# Designing a minibinder against NAD-dependent protein deacetylase 3

A surface that mixes charged side chains, exposed nonpolar groups and open loop backbone poses a problem: a binder must cover the greasy parts while replacing the hydrogen bonds that polar groups make with water. Here a 70-residue helical minibinder faces such a site on NAD-dependent protein deacetylase 3.

Target sequence: MLDSPTLDLLDSLRRTMAEKSFLVVTGAGISTASGIPDYRDKDGVRRGAQPMMYQEFVGNPAARQRYWARAMLGWPRISASQANAAHRALAALQAENLIKGLITQNVDALHTQAGSQDVIELHGSLHRVLCLDCQQRSDRTAIQEQMLAHNLYLADVHATQAPDGDTLLDPAYEAGFKVPECPHCQGKRLKPDVVFFGENVASHTAARATLSVEQAEGLLVVGTSLMAWSAFRLCKAMAEQGKPVIAINHGKTRADELLRMKIEAPCEQVLPWLAEQLITR

Starting binder: SGYEERMKKEAAQFLKDAQDGIALYKQGKLSRADFEKVVQKWNGNVDYYHDYISDEDKSSVDSQFKELLQ

All structures and binding outcomes here are computational predictions, and none has been measured. Each round tests one substitution in the reference, meaning the best design so far. The first reference is the starting binder, which cannot be placed reliably on the target.

## Round 1: D47W

What happens when the binder's Asp47, in helix 2, becomes a bulky tryptophan?

Computed binding goes down, so aspartate stays. Neither version has a dependable placement, so contacts cannot explain the loss.

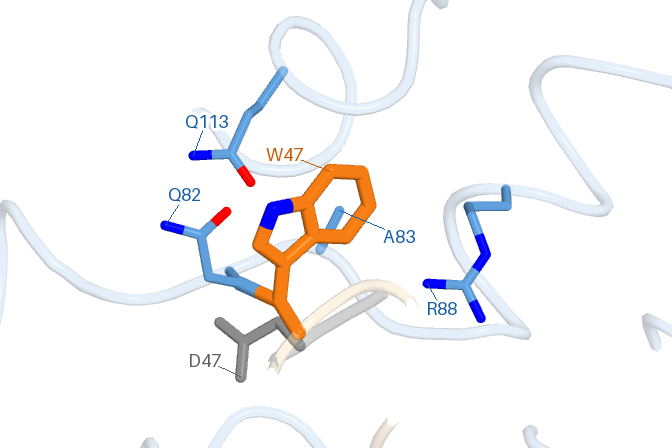
D47W, with the old binder laid onto the new pose, the old side chain gray, the new one orange, and target Gln82, Ala83, Arg88 and Gln113 blue. Throughout, dashed lines are the polar contacts of just the one model drawn; a bond that most other predictions lack is treated as absent in the text.

## Round 2: K58R

Does it matter whether binder position 58, in helix 3, holds lysine or arginine?

Arginine is expected to hurt and is dropped. The positive charge is preserved, but with both binding modes uncertain, the cause is unclear.

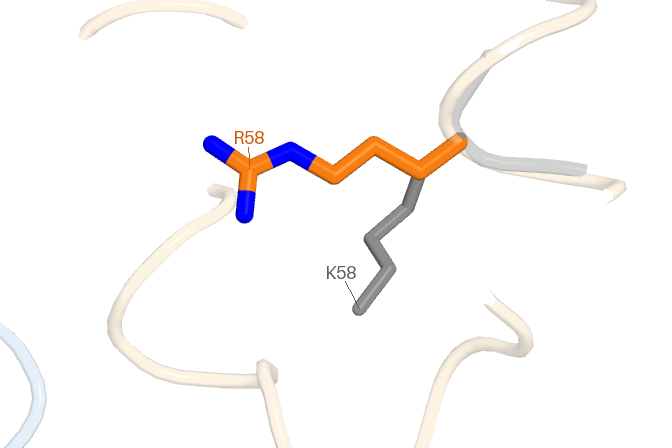
K58R, with the old binder laid onto the new pose and no target residue close enough to draw.

## Round 3: D62Y

How does the binder fare with tyrosine replacing Asp62 in helix 3?

Computed binding falls, and the reference stands. An aromatic ring replaces a charge, but neither complex is certain enough to interpret.

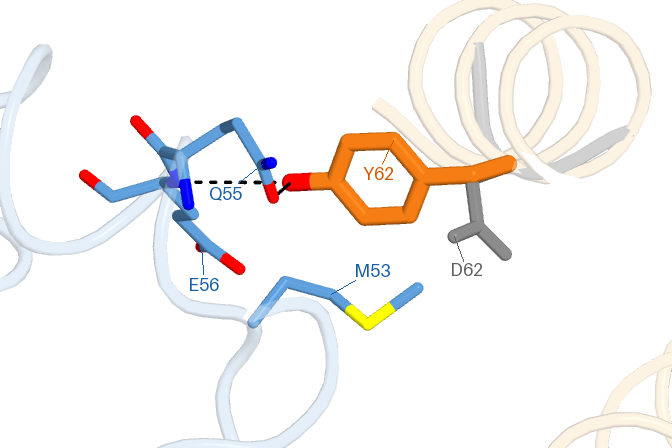
D62Y near target Met53, Gln55 and Glu56, with the old binder overlaid on the new pose.

## Round 4: S59L

What does leucine do in place of the binder's Ser59 in helix 3?

Computed binding stays about level, so serine remains. The binder's position is unresolved with or without the added nonpolar bulk.

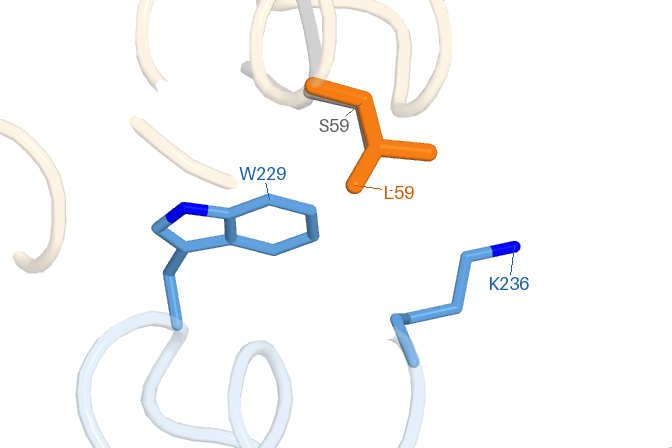
S59L with target Trp229 and Lys236.

## Round 5: Y3F

What if the binder's Tyr3, in helix 1, loses its hydroxyl to become phenylalanine?

This substitution is expected to hurt, and tyrosine is retained. Without a trustworthy arrangement for either design, no particular hydrogen bond can be blamed.

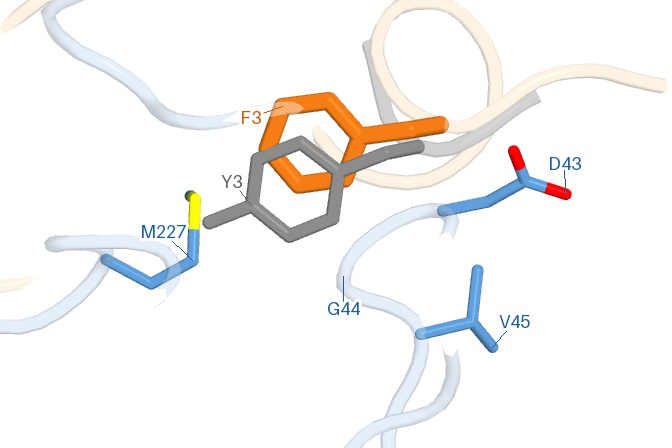
Y3F near target Asp43, Gly44, Val45 and Met227, with the old binder overlaid on the new pose.

## Round 6: Q40S

What comes of shortening the binder's Gln40, in helix 2, to serine?

Computed binding declines, leaving the starting design as the reference. Both placements are again too doubtful to offer a reason.

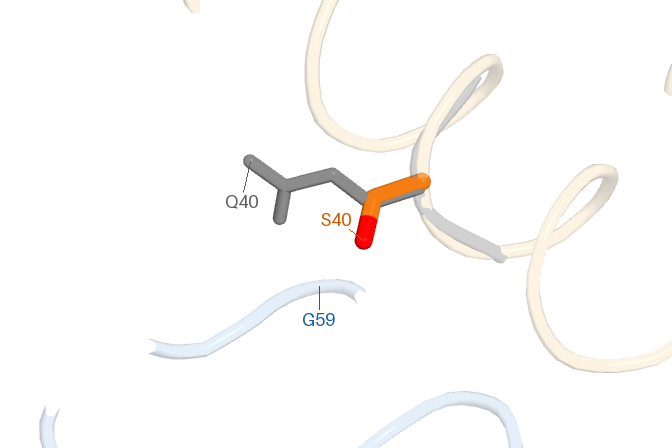
Q40S near target Gly59, with the old binder overlaid on the new pose.

## Round 7: K58L

How does leucine compare with the binder's Lys58 in helix 3?

Computed binding goes up, and K58L enters the reference. The binder now has a credible placement, with Leu58 resting against target Trp229. A compact nonpolar side chain plausibly suits this indole ring better than the long, charged lysine or arginine.

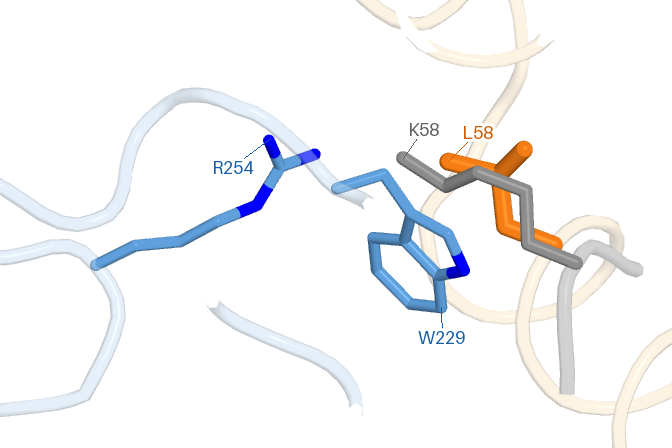
K58L with target Trp229 and Arg254.

## Round 8: S59I

What follows when the neighboring binder residue, Ser59, becomes isoleucine?

The change is expected to hurt and is set aside. Serine touches target Trp229 and hydrogen-bonds to Lys236, whereas isoleucine touches both without that bond. The nonpolar contact apparently fails to repay the lost hydroxyl, although leucine made little difference before Leu58 was present.

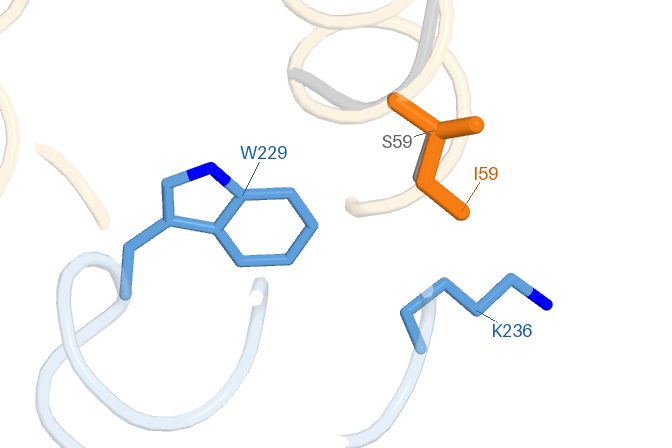
S59I with target Trp229 and Lys236.

## Round 9: D47Q

What is the effect of exchanging the binder's Asp47 for neutral glutamine?

Computed binding drops sharply, so the reference is unchanged. Asp47 nestles against target Ala228 and Ser230, hydrogen-bonding to the backbone of Trp229 and Ser230 and to the Ser230 side chain. With glutamine, the binder's placement becomes uncertain, suggesting that this network depends on a short carboxylate.

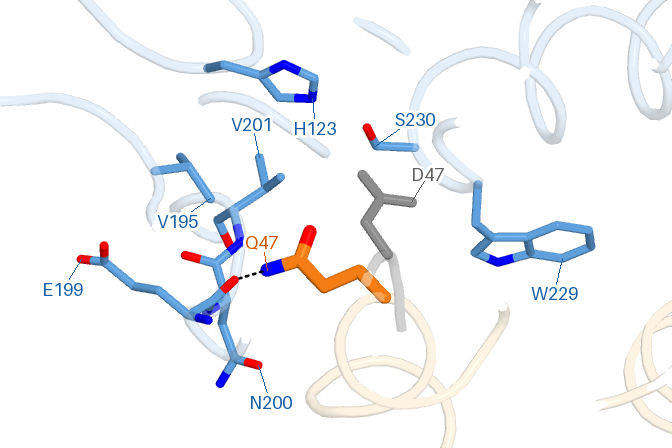
D47Q with target His123, Val195, Glu199, Asn200, Val201, Trp229 and Ser230.

## Round 10: Y48M

How does flexible methionine perform in place of the binder's Tyr48 in helix 2?

Computed binding is essentially unchanged, and tyrosine stays. Both side chains lie against target Met53 and Phe197, so nonpolar coverage may matter more here than the ring itself.

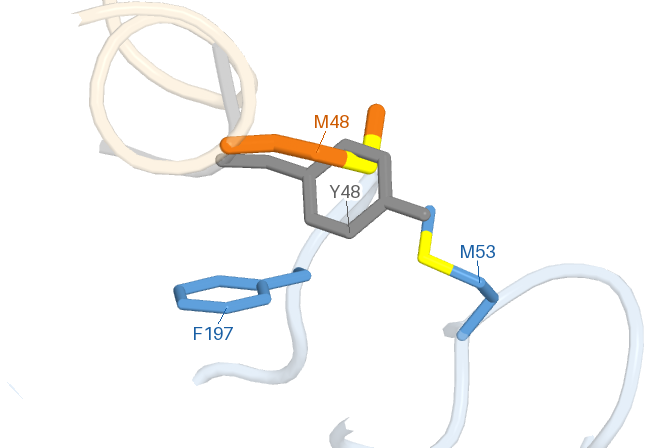
Y48M with target Met53 and Phe197.

## Round 11: D47E

What if the binder's Asp47 becomes glutamate, with the same charge and one more methylene?

Computed binding goes down, and aspartate is kept. The well-defined arrangement around target Trp229 and Ser230 gives way to an unreliable one. Charge alone seems insufficient, probably because those hydrogen bonds also require aspartate's shorter reach.

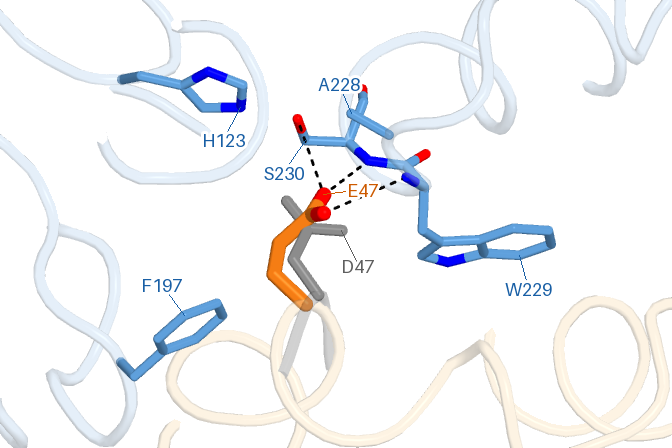
D47E with target His123, Phe197, Ala228, Trp229 and Ser230.

## Round 12: Q40L

Does replacing the binder's Gln40 with leucine make a difference?

Computed binding holds roughly steady, so glutamine remains. Gln40 only grazes target Val201 and Ser203, while leucine settles against Ala202. Elsewhere, binder Asn45 loses its hydrogen bond to the target's Gly198 backbone, and the gain and loss may cancel.

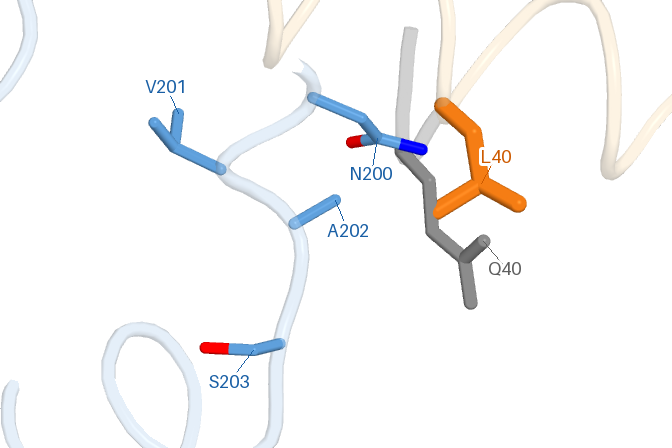
Q40L with target Asn200, Val201, Ala202 and Ser203.

## Round 13: D47L

How does the design respond when binder Asp47 becomes leucine, similarly branched but nonpolar?

Leucine is expected to hurt badly and is discarded. Its side chain cannot accept hydrogen bonds from target Trp229 and Ser230, and the binder loses its clear placement. Together with glutamine and glutamate, this points to a need for both aspartate's chemistry and its length.

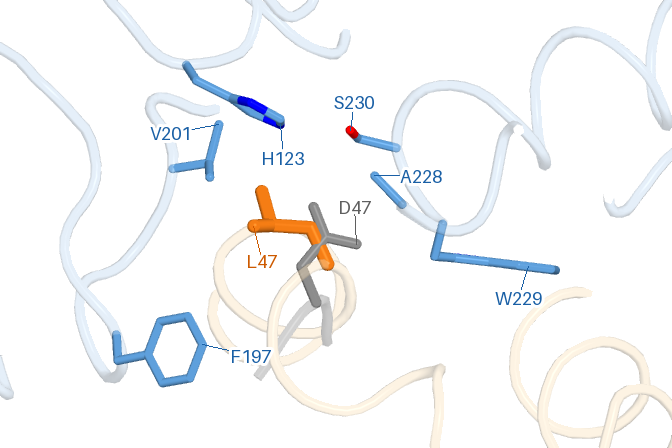
D47L with target His123, Phe197, Val201, Ala228, Trp229 and Ser230.

## Round 14: G44M

What happens when the binder's Gly44, in helix 2, acquires a methionine side chain?

Computed binding decreases, so glycine stays. Gly44 just brushes target Glu199 and Val201, and the methionine version has no dependable fit. The side chain may crowd the helix's approach to this loop, though the contacts cannot confirm it.

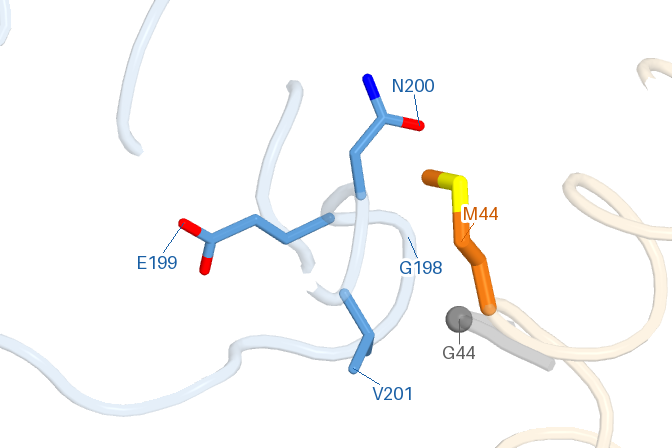
G44M with target Gly198, Glu199, Asn200 and Val201.

## Round 15: N45Y

What does tyrosine do in place of the binder's Asn45 in helix 2?

Computed binding goes up by a large margin, and N45Y joins K58L in the reference. Asparagine touches target Gly198 and hydrogen-bonds to its backbone and to Asn200. Tyrosine gives up those bonds but still contacts Gly198, reaches Met53 and hydrogen-bonds to Gln55.

Other binder residues gain contacts too: the Gln40 backbone bonds to target Asn200, the Gly44 backbone bonds to that of target Gly198, and Asp47 meets target Phe197. The benefit may reflect both the ring's reach and better seating of the helix.

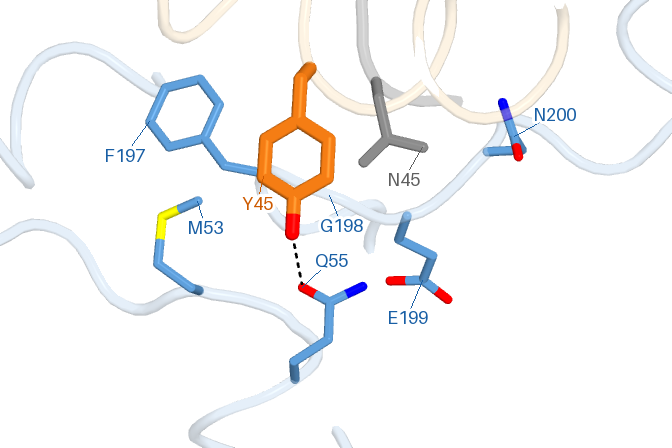
N45Y with target Met53, Gln55, Phe197, Gly198, Glu199 and Asn200.

## Round 16: W42Y

How does a smaller aromatic residue, tyrosine, compare with the binder's Trp42 in helix 2?

Computed binding hardly moves, and tryptophan is retained. Trp42 skims target Arg233, while tyrosine lightly touches Trp229 and Arg233, so the position looks peripheral. A new hydrogen bond from the binder's Asp47 backbone to target Arg46 brings no evident benefit.

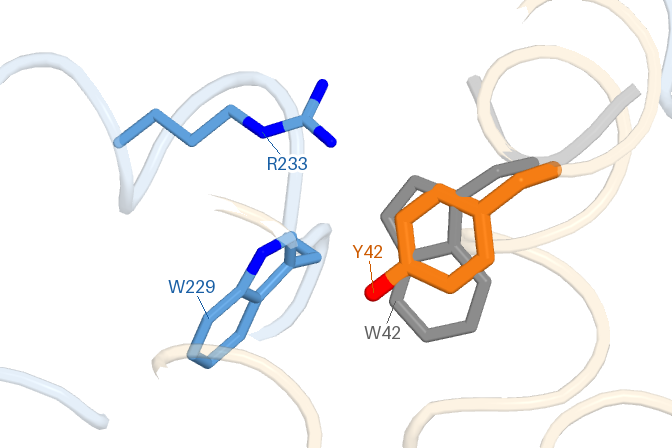
W42Y with target Trp229 and Arg233.

## Round 17: H50S

What results from trading the binder's His50, in helix 2, for serine?

The substitution is expected to help and is carried forward. Histidine lies against target Met227, Ala228 and Trp229, hydrogen-bonding to the Met227 backbone and to Arg254. Serine sheds the packing, keeps both bonds and adds one between its own backbone and Arg254. Its small size may allow better polar geometry.

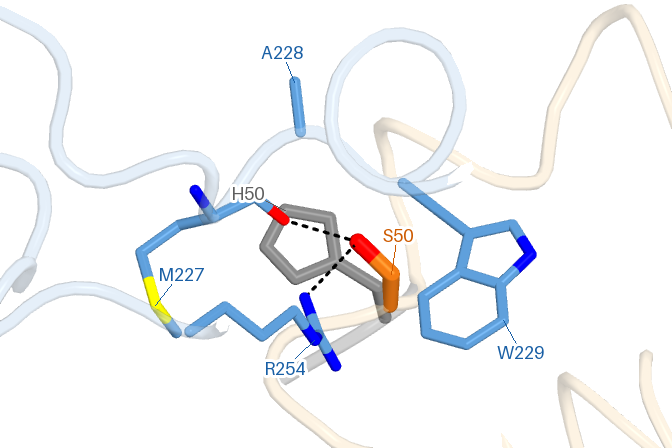
H50S with target Met227, Ala228, Trp229 and Arg254.

## The final design

The best design combines K58L, N45Y and H50S. Its computed binding is far above that of the start, and its interface is predicted with confidence.

Final binder: SGYEERMKKEAAQFLKDAQDGIALYKQGKLSRADFEKVVQKWNGYVDYYSDYISDEDLSSVDSQFKELLQ

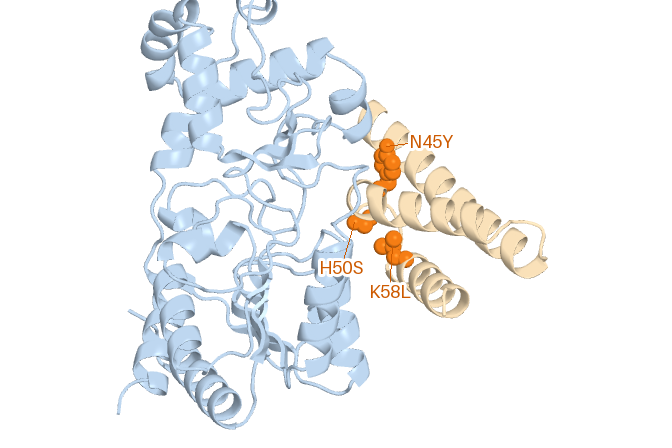
The final complex, with the target pale blue, the binder pale orange and side chains that differ from the start as orange spheres.

## What this target wants from a binder

The predictions favor an interface centered on binder helix 2, with Asp47 offering a short carboxylate to target Trp229 and Ser230. Around it, they favor tyrosine at 45 to reach target Met53 and Gln55, nonpolar bulk at 48 against target Met53 and Phe197, and a small hydrogen-bonding residue at 50 beside target Met227 and Arg254.

On helix 3, they favor leucine at 58 against target Trp229 and serine at 59 for target Lys236. In the final model, binder Asp51, Asp55 and Asp62 form salt bridges with target Arg40, Arg254 and Arg233, respectively, although no round isolates the value of those bridges.

The predictions argue against lengthening or neutralizing Asp47, adding bulk at Gly44, keeping a positive charge at 58 or placing isoleucine at 59. Extra nonpolar surface is not expected to help everywhere, particularly where it costs a hydrogen bond and supplies no replacement.